Target, DUF2158 domain-containing protein: MKAFHVRGIVWETDGKRPVLPAEAKVECESEDGIADALSDTFGWLVSGFAVVEEVEIGHSDESEQG

Starting antibody Fv, with heavy (HC) and light (LC) chains each numbered sequentially: VH: QVQLVQSGAEVKKPGSSVKVSCKASGGSIRSLDISWVRQAPGQGLEWMGWIIAIDGSTNYAQKFQGRVIITADESSNTAYMELNSLKSEDTAVYYCAKNLPVRTGGRSVTLPGVFDIWGQGTMVTVSS VL: DIVLTQTPLSLPVSLGDQASISCRSSQSLQYNPGNSFLHWYLQKPGQSPKLLIYKASNRFSGVPDRFSGSGSGTDFTLKISRVEAEDLGVYFCSQSVDDSSFTFGAGTKLELK

This is the structural model for those sequences.
Amino acid sequence: MKAFHVRGIVWETDGKRPVLPAEAKVECESEDGIADALSDTFGWLVSGFAVVEEVEIGHSDESEQG
Amino acid sequence: QVQLVQSGAEVKKPGSSVKVSCKASGGSIRSLDISWVRQAPGQGLEWMGWIIAIDGSTNYAQKFQGRVIITADESSNTAYMELNSLKSEDTAVYYCAKNLPVRTGGRSVTLPGVFDIWGQGTMVTVSS
Amino acid sequence: DIVLTQTPLSLPVSLGDQASISCRSSQSLQYNPGNSFLHWYLQKPGQSPKLLIYKASNRFSGVPDRFSGSGSGTDFTLKISRVEAEDLGVYFCSQSVDDSSFTFGAGTKLELK
């Protein structure tokens, strides 16, 4: 499990102007999950972002041991 | 579960500075985004700024830009808020708080500005 | 800055009453239909604020179902279906649209008649 700090999030808004974040912190297994996590949370598709930092975190073992 | 424990009350003179600590337990400070929010006596809540501890990135409210410094120290598992050039109007309780993570499908996104855990507060009194 | 206006500022109740608190935003907080960057906190006397509702209508973990949030865009409501003694205190709405300018309403004091 990793934490990703992402910036420059590009949202596919179909010409509408919703209020959406340009950066976020996302926890998932790999970069492959970042776009889906953002889309599931905010309801718009993501076509791009930049990863500023990634950190290995307490991972799924903490949730299992809890 | 993460807990946030703050340093004790302070009495300060105008023109001085204060540095309030916010120690995390039950988790690493590095995994947290810490905001500082203050409340003057009998008043509402005022957000001052935040730090994303994994890379030290900060955002400050415009009102406090140039007077506030927010830091995080992984080795002591503690975040700090320093407020400089104190005025009597800065008399308030100062809280640290962390952002809420929201899980979806085994992933999570941390919601900036949604505070699920707060410190107990630190009273700072500025008087001559 | 986004201004949040709460009404009423003081709400006297009897235990068991329904209570309703309004929060109005100076601009839209909506990011998609049914979801807005508007949140609710309760601050009991002598305590830190506690999260009740996030994204307009989502109850935070452990919050009783007598609390419900509704609204979208600029007009939001927190309802308490049957007020209990532990619900007394000051309720704040907040917005998180601009991550450099999070703001709060002035508060609504829920108190006994």

All structures and binding effects here are computed predictions, so experiments might show something different.

## Mutant 1

What happens with HC p.Asp33Val and HC p.Leu111Ile?

The pair is predicted to be tolerated, and the starting sequence remains the working design. HC Val33 still touches target Lys25 but cannot form aspartate's salt bridge, and HC Ile111 loses leucine's contact with target Phe42. New packing of HC Ile54 against target Ala3 and Phe4 may compensate.

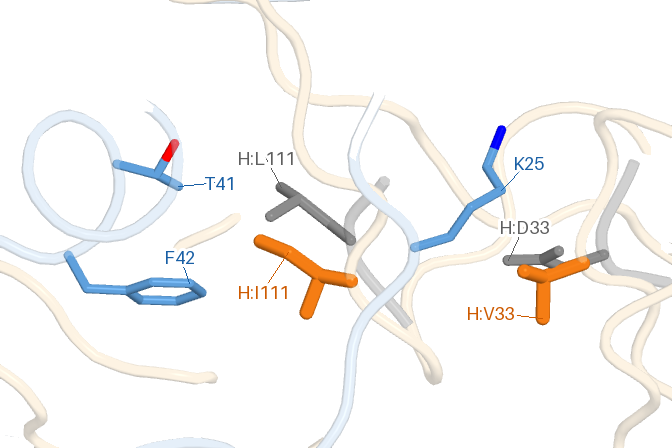
HC p.Asp33Val and p.Leu111Ile, with old side chains gray, new ones orange, and target Lys25, Thr41 and Phe42 blue. Each close-up shows one of several predicted models, with close polar atoms joined by dashes; only those that persist from model to model count as bonds in the text.

## Mutant 2

How does HC p.Ser57Asn fare with LC p.Gln30Ala and p.Val97Leu?

The calculation strongly disfavors them. Originally, HC Ser57 hydrogen-bonds to target Arg7, LC Val97 rests against target Val19, and LC Gln30 grazes that loop. The mutant cannot be placed reliably on the target, leaving the cause unclear.

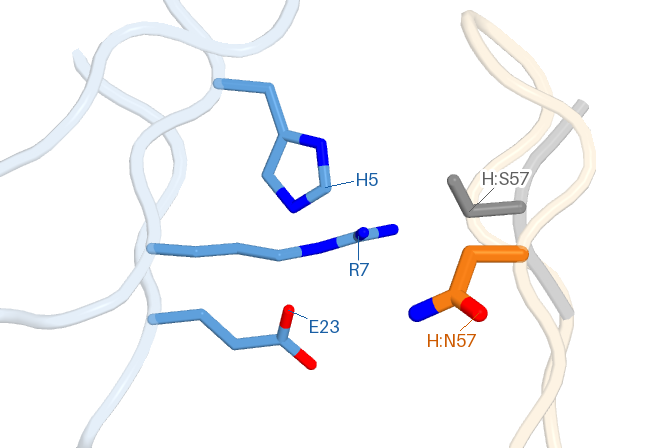
HC p.Ser57Asn with target His5, Arg7 and Glu23.

## Mutant 3

What does LC p.Tyr31Arg do alone?

It is expected to reduce affinity sharply. The tyrosine lies against target Leu20 and Phe42, with a backbone hydrogen bond to target Trp44. No dependable complex emerges with arginine, perhaps because a flexible, charged side chain covers this hydrophobic patch less well here.

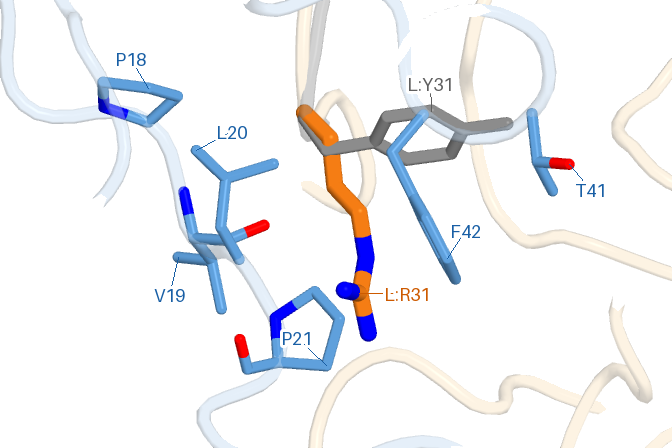
LC p.Tyr31Arg with target Val19, Leu20 and Phe42.

## Mutant 4

What follows from HC p.Ser31Tyr plus LC p.Val97Ile?

The predicted effect is strongly negative. HC Tyr31 keeps the backbone bond to target Lys25 and adds packing against target Val55 and Ile57, while LC Ile97 still meets target Val19. Losses elsewhere may outweigh the gains: HC Arg30 leaves target Val55, HC Val109 leaves target Leu38, and LC Asn32 loses its hydrogen bond to target Phe42.

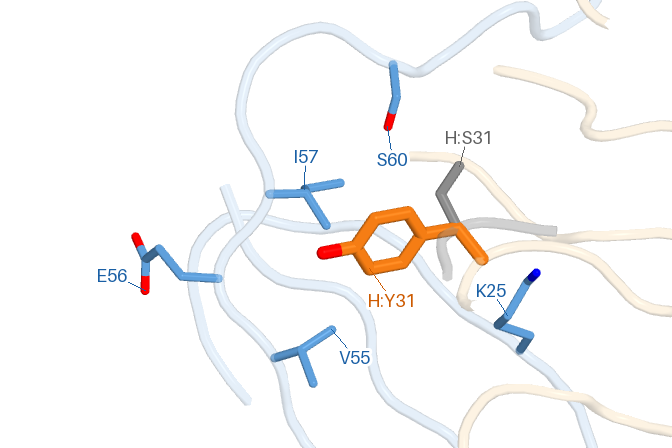
HC p.Ser31Tyr with target Lys25, Val55 and Ile57.

## Mutant 5

How does LC p.Asp99Asn compare?

It is predicted to be advantageous and enters the working design. Aspartate sits near the likewise negative target Glu23, whereas neutral asparagine only brushes it, plausibly easing repulsion. HC Ile54 also gains contact with target Ala3.

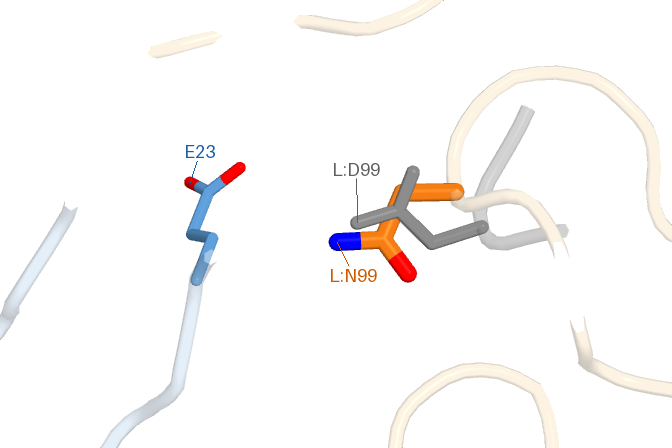
LC p.Asp99Asn with target Glu23.

## Mutant 6

What comes of combining HC p.Ser57Asn, p.Thr104Arg and p.Leu111Met?

This mutant is expected to be a much weaker binder. HC Arg104 adds a hydrogen bond to the backbone of target Asp40, and HC Met111 preserves contact with target Phe42. HC Asn57, however, loses serine's bond to target Arg7. Both mutants containing this asparagine fare poorly, but neither isolates it.

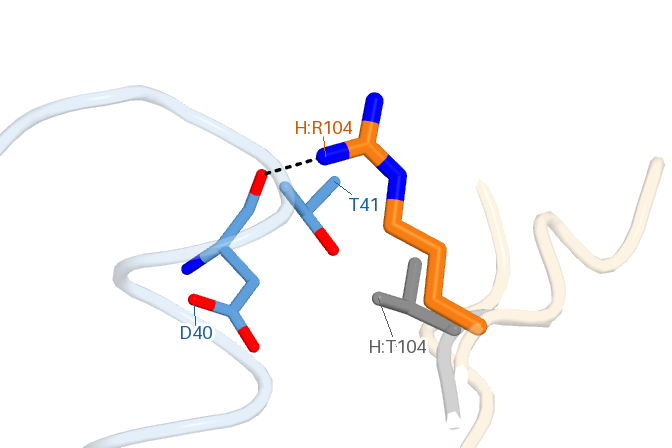
HC p.Thr104Arg with target Asp40 and Thr41.

## Mutant 7

What does LC p.Tyr31Arg do with LC Asn99 present?

It is predicted to be severely damaging. The ring that covers target Leu20 and Phe42 is removed, and again no trustworthy binding arrangement emerges.

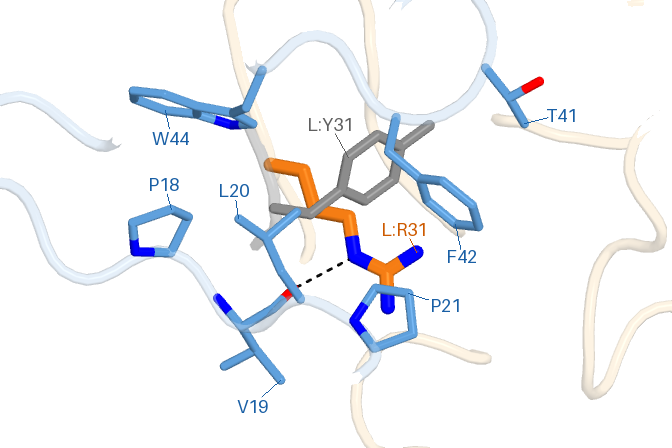
LC p.Tyr31Arg with target Leu20, Phe42 and Trp44.

## Mutant 8

What if LC p.Tyr31Arg comes with LC p.Asn32Ser?

The pair is heavily disfavored by the calculation. LC Arg31 hydrogen-bonds to the backbone of target Val19 and still meets target Phe42, but gives up Leu20. LC Ser32 retains asparagine's bond to the target Phe42 backbone. Lost packing may contribute, since HC Leu111 also leaves target Phe42 and HC Ile54 leaves target Ala3.

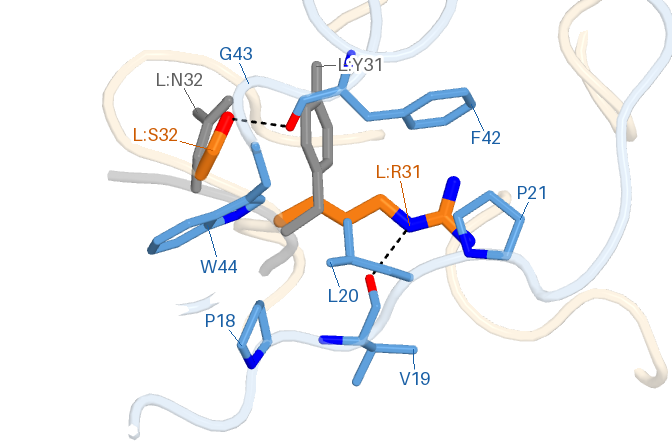
LC p.Tyr31Arg and p.Asn32Ser with target Val19, Phe42, Gly43 and Trp44.

## Mutant 9

What if LC p.Tyr31Arg comes with HC p.Ala53Ser?

A large drop in affinity is expected, and the complex cannot be modelled with confidence. HC Ala53 has no lasting target contact. The arginine mutation is already disfavored alone, so serine's part is unknown.

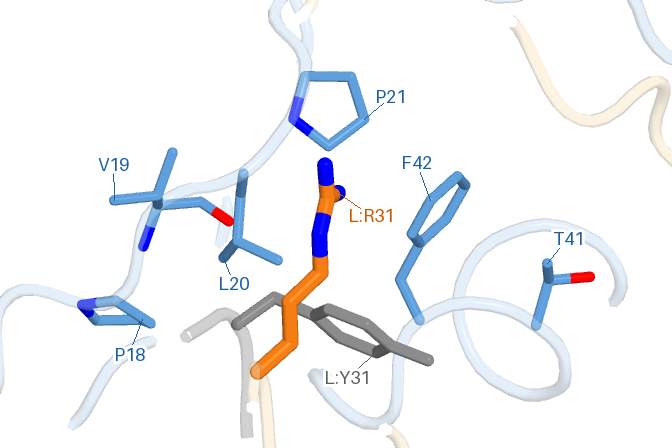
LC p.Tyr31Arg with target Val19, Leu20 and Phe42.

## Mutant 10

How do HC p.Ile54Asn and LC p.Gln30Val fare?

Together they are predicted to be highly damaging. In the working design, HC Ile54 nestles among target Ala3, His5, Glu53, Glu54 and Val55, while LC Gln30 bonds to target Val19 backbone to backbone. The mutant's placement is uncertain. Polar asparagine may suit isoleucine's niche poorly, though neither mutation is tested alone.

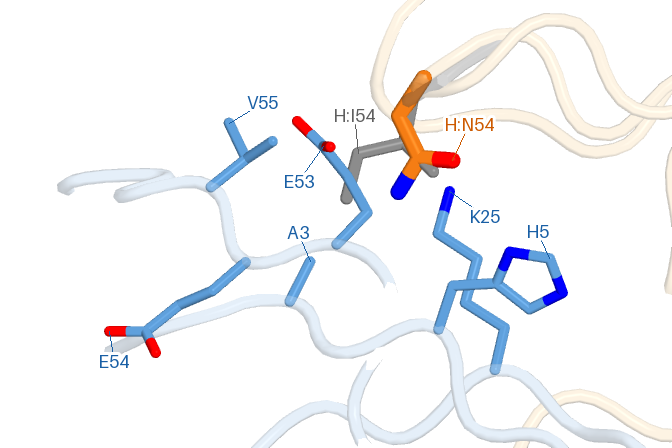
HC p.Ile54Asn with target Ala3, His5 and Val55.

## Mutant 11

What if LC p.Tyr31Arg comes with HC p.Pro112Phe?

The pair is expected to enhance affinity, and both join the working design. Where proline has no lasting contact, HC Phe112 lies against target Ala24 and Lys25, and HC Trp50 now reaches target Glu23. LC Arg31 keeps tyrosine's contacts and adds a hydrogen bond to the target Val19 backbone, although some hydrogen bonds disappear elsewhere.

Since arginine alone is disfavored in the same background, phenylalanine appears to make the difference, perhaps by steadying the interface with its broad ring.

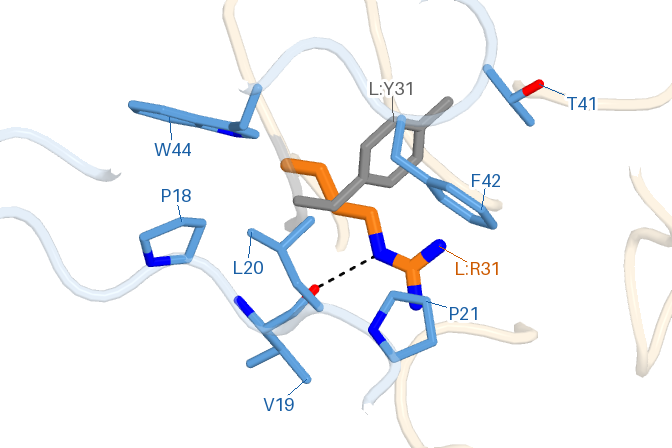
LC p.Tyr31Arg with target Val19, Leu20, Phe42 and Trp44.

## Mutant 12

What results from HC p.Ser57Ala with LC p.Asn32Ser and p.Asn99Asp?

The predicted effect is positive, and all three are carried forward. LC Ser32 bonds to the backbone of target Phe42 instead of Gly43 and adds packing against target Trp44. HC Ala57 gives up the bond to target Arg7, and the restored LC Asp99 only skims target Pro21, without its earlier closeness to target Glu23. The smaller serine may fit this loop better now, but the contributions cannot be separated.

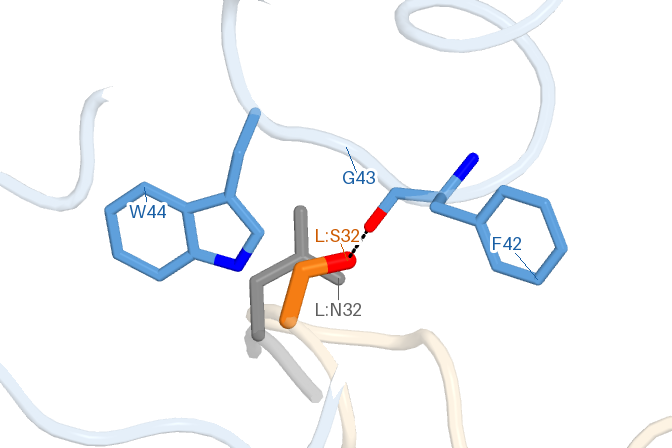
LC p.Asn32Ser with target Phe42, Gly43 and Trp44.

## Mutant 13

What is the effect of HC p.Ser31Arg and p.Asp33Phe?

A far weaker binder is expected. HC Ser31 has only glancing contacts, but HC Asp33 forms a salt bridge with target Lys25 that phenylalanine cannot. Added bulk or positive charge near that lysine may also hurt, though there is no reliable structure to check.

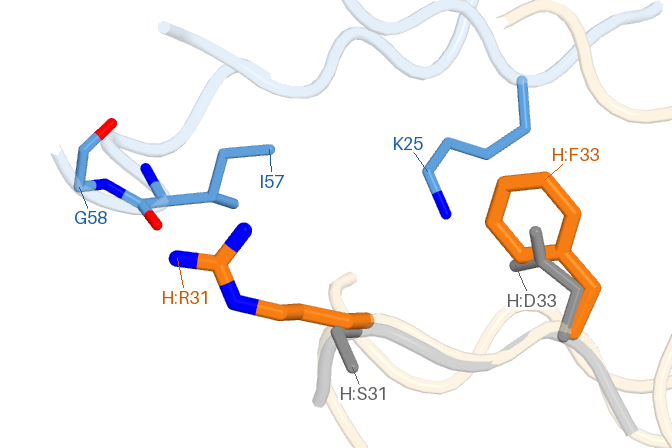
HC p.Ser31Arg and p.Asp33Phe laid onto the earlier design's pose, with target Lys25, Ile57 and Gly58.

## Mutant 14

What about HC p.Ser31Asn and p.Asp33Thr?

These are strongly disfavored by the calculation. HC Asn31 gains a backbone hydrogen bond to target Lys25, but HC Thr33 loses the salt bridge, and HC Ile52 also leaves that lysine. Valine is tolerated in mutant 1 while still packing there, so losing packing and charge together may matter more than losing charge alone.

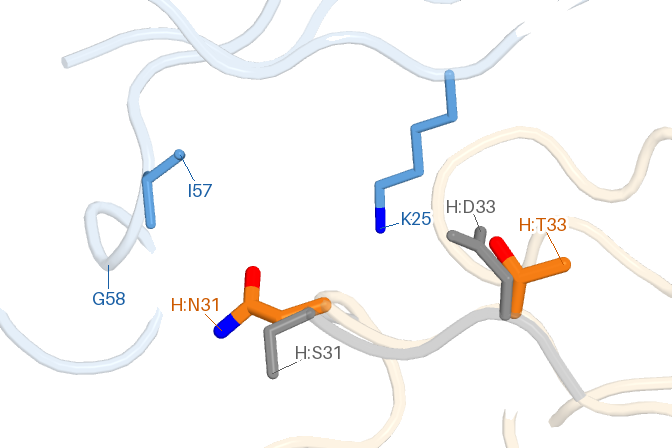
HC p.Ser31Asn and p.Asp33Thr with target Lys25, Ile57 and Gly58.

## Mutant 15

How does HC p.Ser108Asp compare?

The predicted effect is neutral, so the working design keeps serine. Aspartate brings a like charge near target Glu27, yet the hydrogen bond between their backbones persists, suggesting that the main chain matters most here.

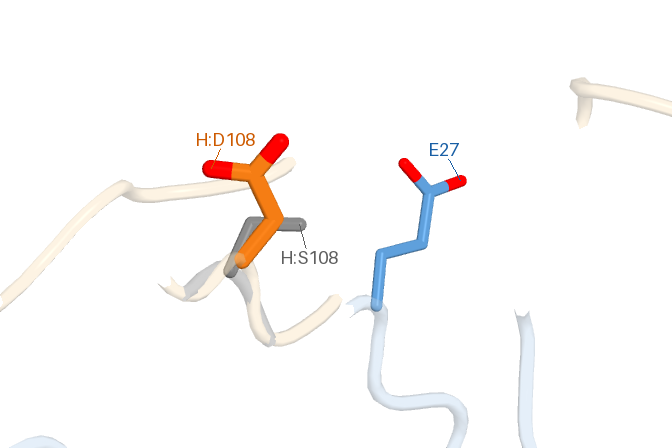
HC p.Ser108Asp with target Glu27.

## Mutant 16

What happens with HC p.Ser108Arg, HC p.Leu111Phe and LC p.Arg31Pro?

They are expected to reduce affinity greatly. HC Arg108 adds a salt bridge to target Glu27, and HC Phe111 settles against target Phe42. LC Pro31 meets target Pro18 and Leu20 but loses arginine's contacts with target Val19 and Phe42. HC Val109 also leaves target Leu38, and HC Phe112 leaves target Lys25. These losses may outweigh the gains, though no single mutation can be blamed.

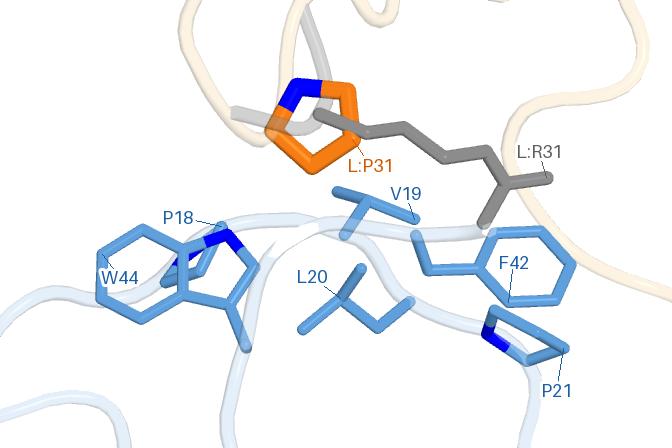
LC p.Arg31Pro with target Pro18, Val19, Leu20 and Phe42.

## The design and its interface

Mutant 12 is the overall best, predicted to be a much stronger binder than the start. It carries HC p.Ser57Ala, HC p.Pro112Phe, LC p.Tyr31Arg and LC p.Asn32Ser.

Its sequence: VH: QVQLVQSGAEVKKPGSSVKVSCKASGGSIRSLDISWVRQAPGQGLEWMGWIIAIDGATNYAQKFQGRVIITADESSNTAYMELNSLKSEDTAVYYCAKNLPVRTGGRSVTLFGVFDIWGQGTMVTVSS VL: DIVLTQTPLSLPVSLGDQASISCRSSQSLQRSPGNSFLHWYLQKPGQSPKLLIYKASNRFSGVPDRFSGSGSGTDFTLKISRVEAEDLGVYFCSQSVDDSSFTFGAGTKLELK

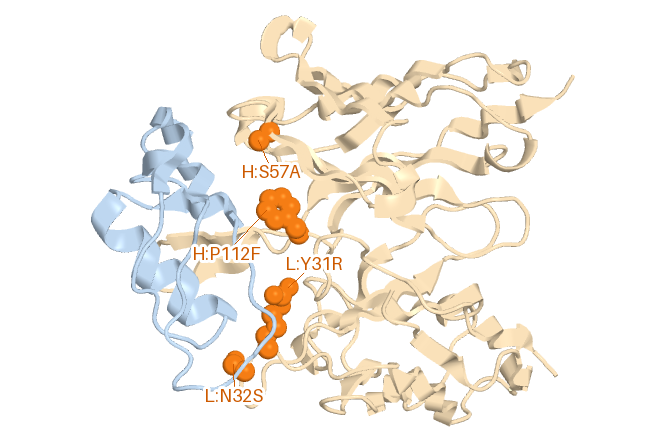
The final complex, with target pale blue, binder pale orange, and side chains that differ from the start as orange spheres.

The predictions favor an HC loop that pairs backbones with target Glu27 and Lys25 through positions 108 and 110, while hydrophobic HC Val109 sits against the target helix. Around target Lys25, they favor an aromatic ring at HC 112 and close packing at HC 33, where aspartate also supplies a salt bridge. Hydrophobic HC Ile54 covers target Ala3 and Val55, and HC 57 can be small and nonpolar.

Near target Phe42 and Trp44, the calculation accepts tyrosine at LC 31, and favors arginine there, with a small serine at LC 32, only in designs containing HC Phe112. It disfavors that arginine otherwise, along with the tested combinations containing asparagine at HC 54 or 57, bulky residues at HC 31, phenylalanine or threonine at HC 33, or proline at LC 31.